Researcher: The target is a DUF86 domain-containing protein from an unclassified Methanoregula, possibly just one domain of it.

Target sequence: MIPISSHNLREPLNRILEESARVADLVRDKTFEEFVQEPATYATVVSCIQRIDEAAHGIPTIVRVKYALLPWNEIAALKAEFMEADAHLRPRVVWKISTEALPRIRPLVESLIDEIEK

Starting binder, a 66-residue minibinder: SLQERIIQYAARAVDAIQAGDPVWREILRRAYRENPGMIPEIARLVRAVAHPDKARDFLAEVEALQ

Co-folded model of the target and the binder:
Amino acid sequence: MIPISSHNLREPLNRILEESARVADLVRDKTFEEFVQEPATYATVVSCIQRIDEAAHGIPTIVRVKYALLPWNEIAALKAEFMEADAHLRPRVVWKISTEALPRIRPLVESLIDEIEK
Amino acid sequence: SLQERIIQYAARAVDAIQAGDPVWREILRRAYRENPGMIPEIARLVRAVAHPDKARDFLAEVEALQ
Repeated sequence: MIPISSHNLREPLNRILEESARVADLVRDKTFEEFVQEPATYATVVSCIQRIDEAAHGIPTIVRVKYALLPWNEIAALKAEFMEADAHLRPRVVWKISTEALPRIRPLVESLIDEIEK
Repeated sequence: SLQERIIQYAARAVDAIQAGDPVWREILRRAYRENPGMIPEIARLVRAVAHPDKARDFLAEVEALQ
């Protein structure tokens, strides 16, 4: 069994939280129309989502099963969700991830970080 | 402990499912033989972690055991 240390779980969870917070700042007080008209913002949000996906896939399966209160299958599918979307739908998918999925996931990640720091 | 056994079976099943390796059938049968009471929780954990499309056959087999 691979040991579960704060490094093996804390670092990728902190990365998920940091990138999620950055997305929240980038989309704060914007409409979808404003978001799609700012290509640098859009590209940065896409990069953040990709890094969240990478961090989730870097967590060993035994760890993800142990902490299955997080919706790992949803988190680990974020990149695939927008990559599989038709090109004309992709900005709407990125927007939905940014404004709906990540805000729902964020408090769950915060709670897990708090639990492992005990 | 029972919880540790459940976690170990679920993790092995997820790895096999994600790899497309049919050994998850043997993993499920072994878990059932050891303690059928573990199966609902193993299935819940697999459902939470594995891709739904890849887990379909595993979850169908669990349902057949119920």

Where is the site?

Modeller: It centres on the helices and connecting loop from Thr61 to Asn73 of the target, faced by the binder's first and third helices. All structures and binding changes here are computed by structure prediction, not measured. Each design is compared with the parent sequence, the best so far.

Researcher: What happens with Ala10 to Phe, Ala11 to Gly and Val49 to Ile in the binder? Ala10 grazes the target's Val65, Ala11 sits against its Thr61 and Ile62, and Val49 against Arg64 and Val65.

Modeller: A large predicted loss, with no reliable binding pose. Added bulk near Val65 or a helix loosened by glycine could be responsible, but the substitutions cannot be separated.

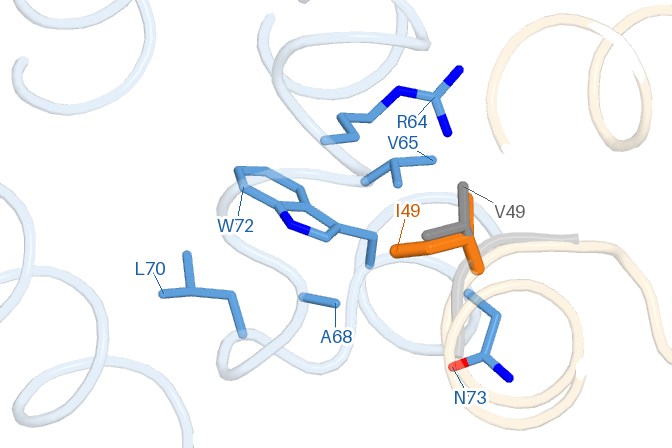
Val49 to Ile (old side chain gray, new orange), overlaid on the parent's pose near the target's Arg64, Val65 and Trp72 (blue). Each close-up shows one of several predicted models, with close polar atoms joined by dashes; the text goes by what most predictions agree on, which may be fewer bonds.

Researcher: And Ala50 to Val? That binder loop residue just brushes the target's Asn73.

Modeller: It comes out behind in the prediction. Valine makes no lasting contact, and its branched side chain may suit the loop's shape poorly.

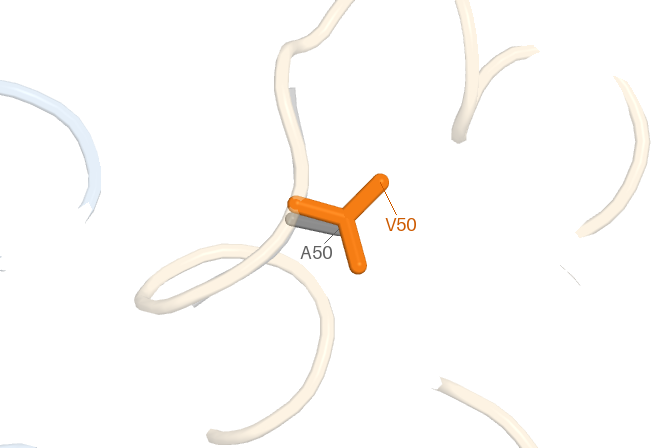
Ala50 to Val, with no target residue near enough to show.

Researcher: Ala48, on the binder's third helix, lightly touches the target's Ala68, Trp72 and Asn73. What about Ala48 to Val?

Modeller: That is a predicted gain, and Val48 joins the parent sequence. It nestles against Ala68 and forms a backbone-to-backbone hydrogen bond with Asn73, while the binder's Val49 now reaches Trp72. A slightly larger nonpolar group probably seats the helix more snugly.

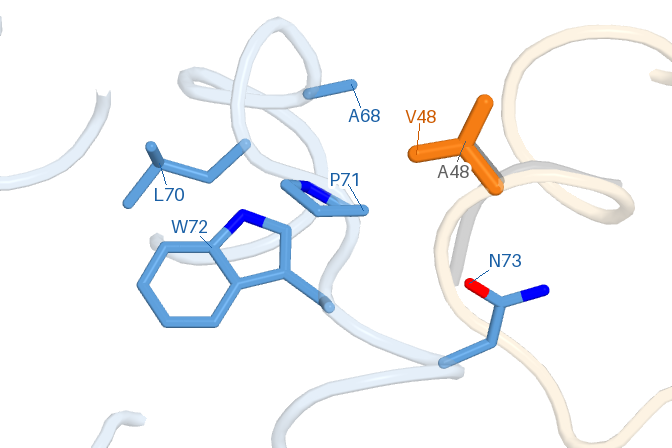
Ala48 to Val beside the target's Ala68, Trp72 and Asn73.

Researcher: Asp15, on the binder's first helix, rests on the target's Thr61 and hydrogen bonds to it. How does Asp15 to Tyr fare?

Modeller: It falls far behind in the prediction and cannot be placed confidently. A long aromatic side chain probably cannot reproduce aspartate's close hydrogen bond.

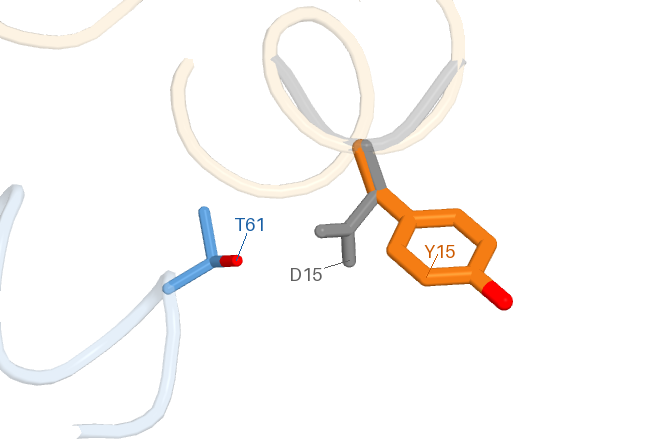
Asp15 to Tyr, overlaid on the parent's pose near the target's Thr61.

Researcher: Take Ile7 to Tyr, Ala13 to Leu and Val48 to Gly. Ile7 lies against the target's Ile62 and Val65, Ala13 has no stable contact, and Val48 meets Ala68 and Asn73.

Modeller: Together they give a predicted loss. Tyr7 touches Val65 and Lys66 but not Ile62, Leu13 stays clear, and Gly48 keeps the backbone bond without the Ala68 packing. The binder's Glu4 gains a salt bridge to Lys66 and its Ala10 settles on Val65, apparently too little to compensate.

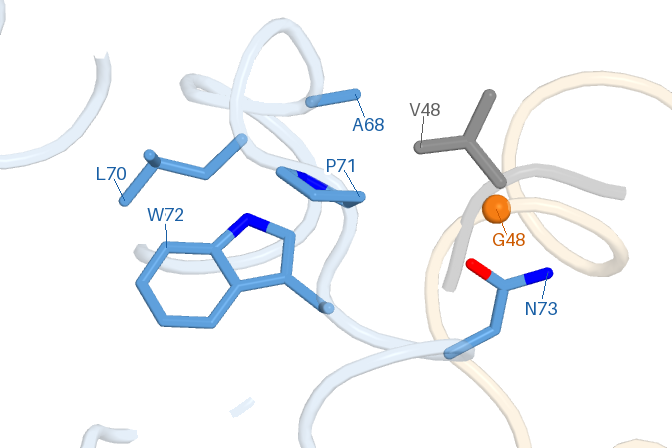
Val48 to Gly beside the target's Ala68, Trp72 and Asn73.

Researcher: What of Asp15 to Glu, Val48 to Ser and Ala50 to Gly? The originals touch the target's Thr61, its Ala68 and Asn73, and, faintly, Asn73, respectively.

Modeller: The predicted loss is large, and no dependable pose emerges. Glutamate lengthens the reach, serine gives up nonpolar surface and glycine adds flexibility, so any of them might contribute.

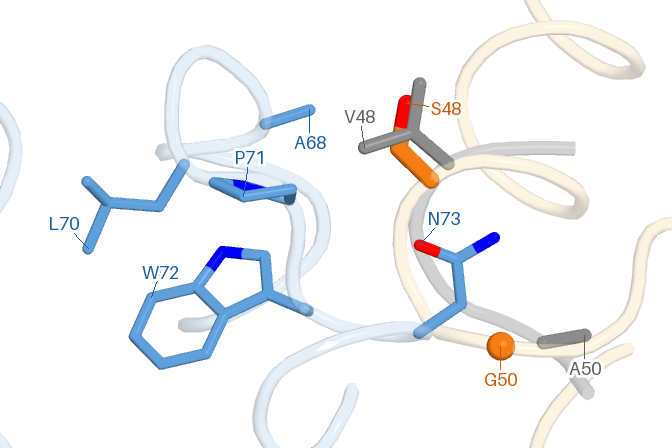
Val48 to Ser and Ala50 to Gly, overlaid on the parent's pose near the target's Ala68 and Asn73.

Researcher: How about Ala50 to Leu, where alanine only skims the target's Asn73?

Modeller: The design comes out behind in the prediction. Leucine also only skims Asn73, and the binder's Val49 loses Trp72. Extra bulk seems to disturb the neighbouring packing without adding any.

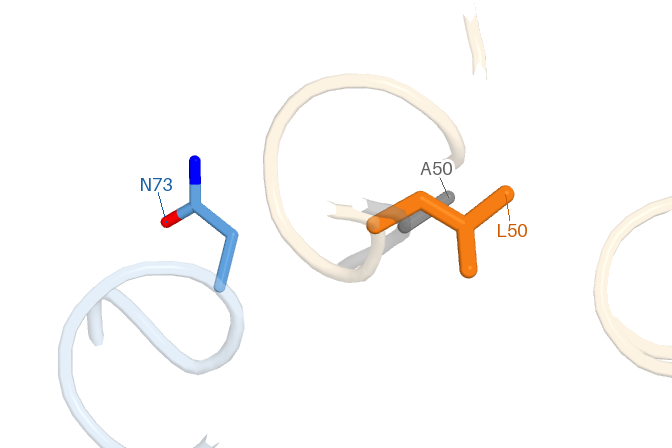
Ala50 to Leu beside the target's Asn73.

Researcher: And Ala50 to His, at that same light contact with Asn73?

Modeller: A large predicted loss, leaving the pose uncertain. The loop may not accommodate a ring, though no contacts are available to confirm that.

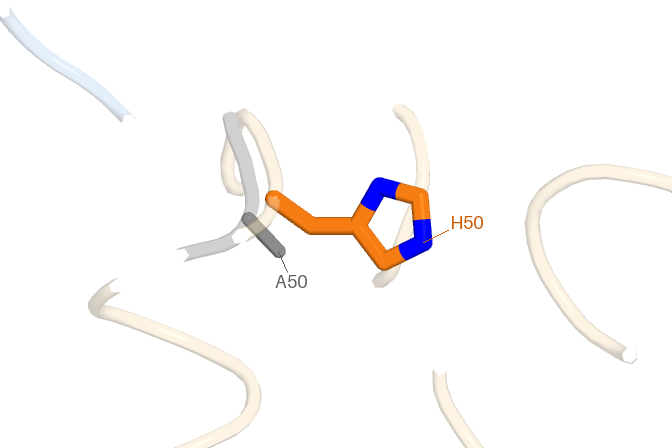
Ala50 to His, with no target residue within drawing range.

Researcher: Consider Glu4 to Asp, Arg12 to Gln and His51 to Ser. Glu4 and Arg12 make no stable contact, and His51 grazes the target's Ala77.

Modeller: This comes out ahead in the prediction, so all three enter the parent sequence. Asp4 brushes the target's Met1, while Gln12 and Ser51 have no persistent partner. Those contacts do not explain the gain, and no single substitution can be credited.

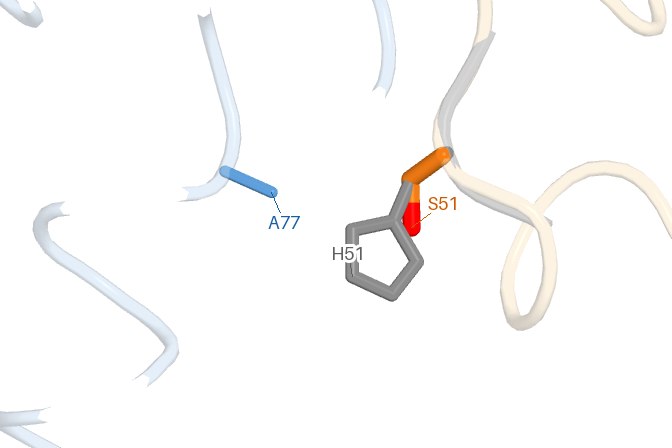
His51 to Ser near the target's Ala77.

Researcher: The binder's Ala10 lightly touches the target's Val65. What does Ala10 to Glu do?

Modeller: It brings a large predicted loss and no trustworthy pose. A longer, charged group is probably unwelcome against nonpolar Val65. The earlier design containing Phe10 also fits the idea that space here is limited.

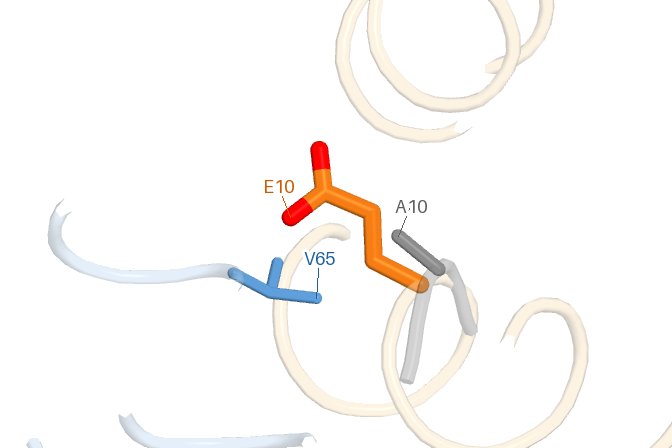
Ala10 to Glu, overlaid on the parent's pose near the target's Val65.

Researcher: And Gln8 to Glu? The binder's Gln8 has no regular partner on the target.

Modeller: The prediction is essentially unchanged, so Gln8 stays. Glutamate lies against the target's Met1, but that peripheral contact appears to add little.

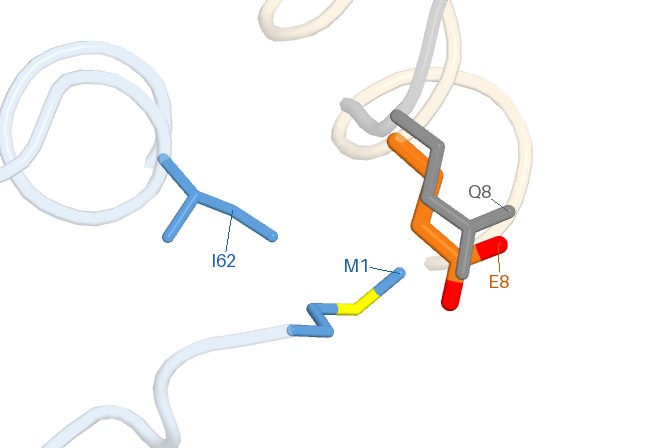
Gln8 to Glu beside the target's Met1 and Ile62.

Researcher: What about Ala50 to Gly alone, replacing the alanine that brushes Asn73?

Modeller: It comes out far behind in the prediction. Glycine still brushes Asn73, but the binder's Val49 loses Trp72. Since larger residues also lose, alanine may be both small enough to fit and restrictive enough to shape the loop.

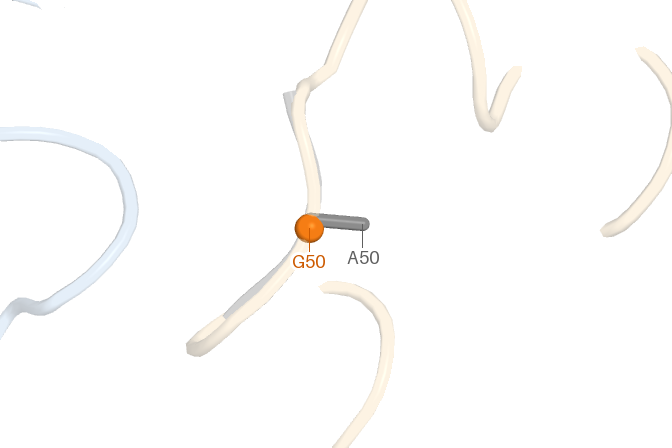
Ala50 to Gly, with no target residue close enough to appear.

Researcher: Now take Val14 to Asn, Val48 to Trp and Ala50 to Tyr. Val14 rests on the target's Thr61, Val48 meets Ala68 and Asn73, and Ala50 grazes Asn73.

Modeller: The result is a large predicted loss without a settled pose. The rings may crowd the target's loop, and asparagine removes nonpolar packing, but their shares are unknown.

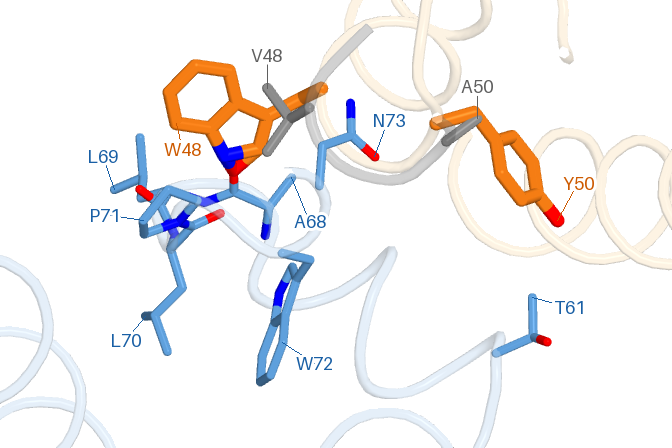
Val48 to Trp and Ala50 to Tyr near the target's Ala68, Trp72 and Asn73.

Researcher: How do Ala11 to Gln, Val49 to Tyr and Ala50 to Asn fare? Ala11 contacts the target's Thr61 and Ile62, Val49 its Arg64, Val65 and Trp72, and Ala50 just reaches Asn73.

Modeller: They fall far behind in the prediction, with no convincing placement. Each enlarges a side chain facing the target, so crowding is plausible, though changing Ala50 might suffice.

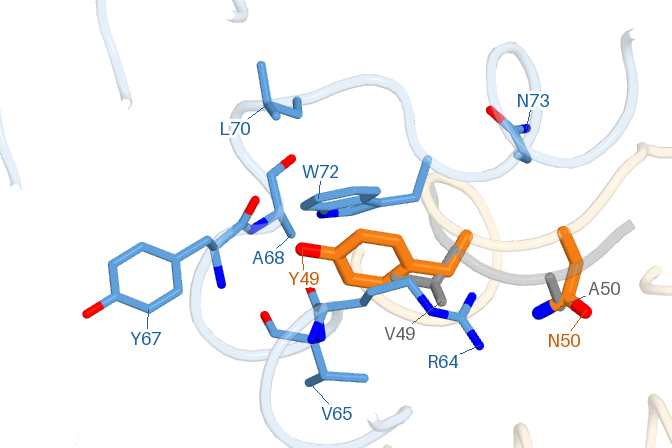
Val49 to Tyr and Ala50 to Asn, overlaid on the parent's pose near the target's Arg64, Val65 and Trp72.

Researcher: Leu45, on the binder's third helix, leans on the target's Val65. What about Leu45 to Arg?

Modeller: A predicted gain, and Arg45 is carried into the parent sequence. It touches Val65 and Ala68 and hydrogen bonds to the backbone of Val65 and Lys66. Its stem probably stands in for leucine while its tip satisfies carbonyls exposed at the target helix's end. The binder's Arg44 also bonds to the Ala68 backbone, Val48 gains a backbone bond with Trp72, and Ala10 replaces Ile7 against Val65.

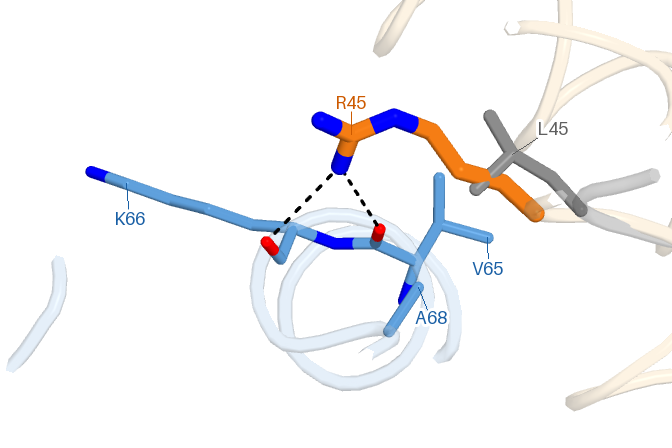
Leu45 to Arg beside the target's Val65, Lys66 and Ala68.

Researcher: And Arg44 to Glu, Arg45 to Lys and Ser51 to Pro? The arginines make those backbone bonds, Arg45 also rests on Val65 and Ala68, and Ser51 now grazes Asn73.

Modeller: That combination gives a large predicted loss. Glu44 and Pro51 have no lasting contact, and Lys45 keeps only Val65, which the binder's Ile7 regains. Losing the arginines' hydrogen bonds is a likely cause, although proline could also distort the loop.

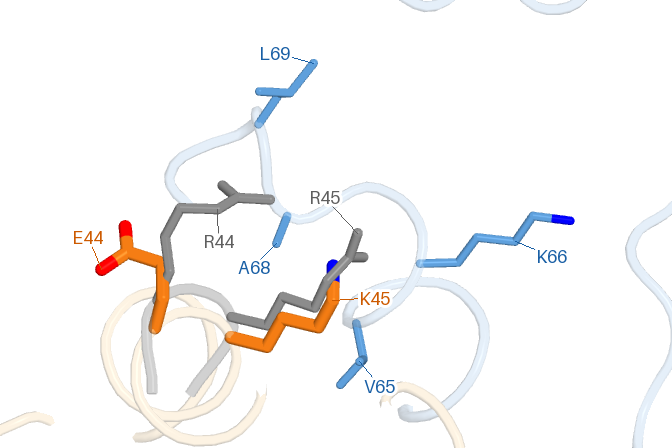
Arg44 to Glu and Arg45 to Lys near the target's Val65, Lys66 and Ala68.

Researcher: The binder's Ile7 lies against the target's Ile62 and Lys66. What does Ile7 to Asn give?

Modeller: It comes out behind in the prediction, so Ile7 stays. Asparagine keeps Lys66 but loses Ile62, as tyrosine does, suggesting that an aliphatic side chain fits there best.

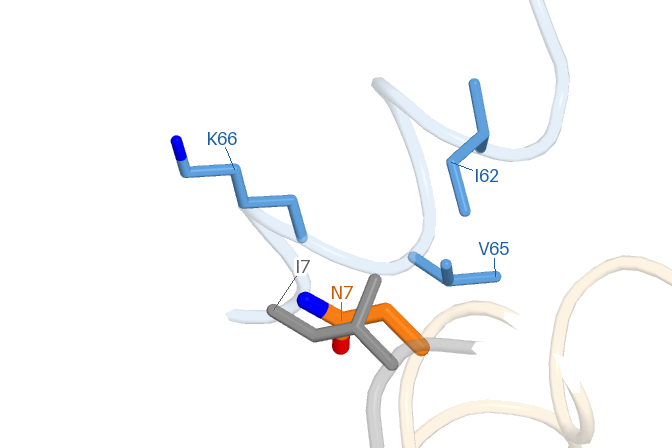
Ile7 to Asn beside the target's Ile62, Val65 and Lys66.

Researcher: Which design is best overall?

Modeller: The one carrying Glu4 to Asp, Arg12 to Gln, Leu45 to Arg, Ala48 to Val and His51 to Ser. It is far ahead of the start in the prediction, with a confidently modelled interface.

Its sequence: SLQDRIIQYAAQAVDAIQAGDPVWREILRRAYRENPGMIPEIARRVRVVASPDKARDFLAEVEALQ

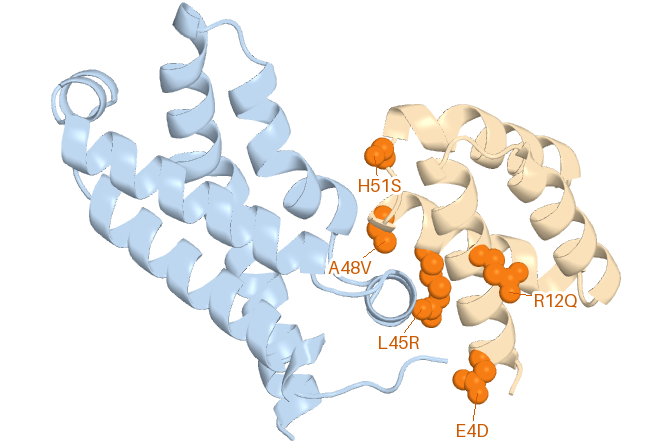
The final complex, with the target pale blue, the binder pale orange and side chains differing from the start as orange spheres.

Researcher: What does this target want from a binder?

Modeller: On the binder's first helix, the predictions favor aliphatic Ile7 against the target's Ile62, small Ala10 against Val65, and Asp15 hydrogen bonding to Thr61. On the third, they favor Arg45 reaching the backbone of Val65 and Lys66, and Val48 against Ala68, followed by Ala50 in the loop. Backbone bonds from Arg47, Val48 and Ala50 tie this stretch to the target's Asn73. Ala11, Val14, Arg44 and Val49 also carry the interface, though they are only changed in combination. The predictions argue against charge at position 10, tyrosine at 15, asparagine at 7, and either bulk or glycine at 50.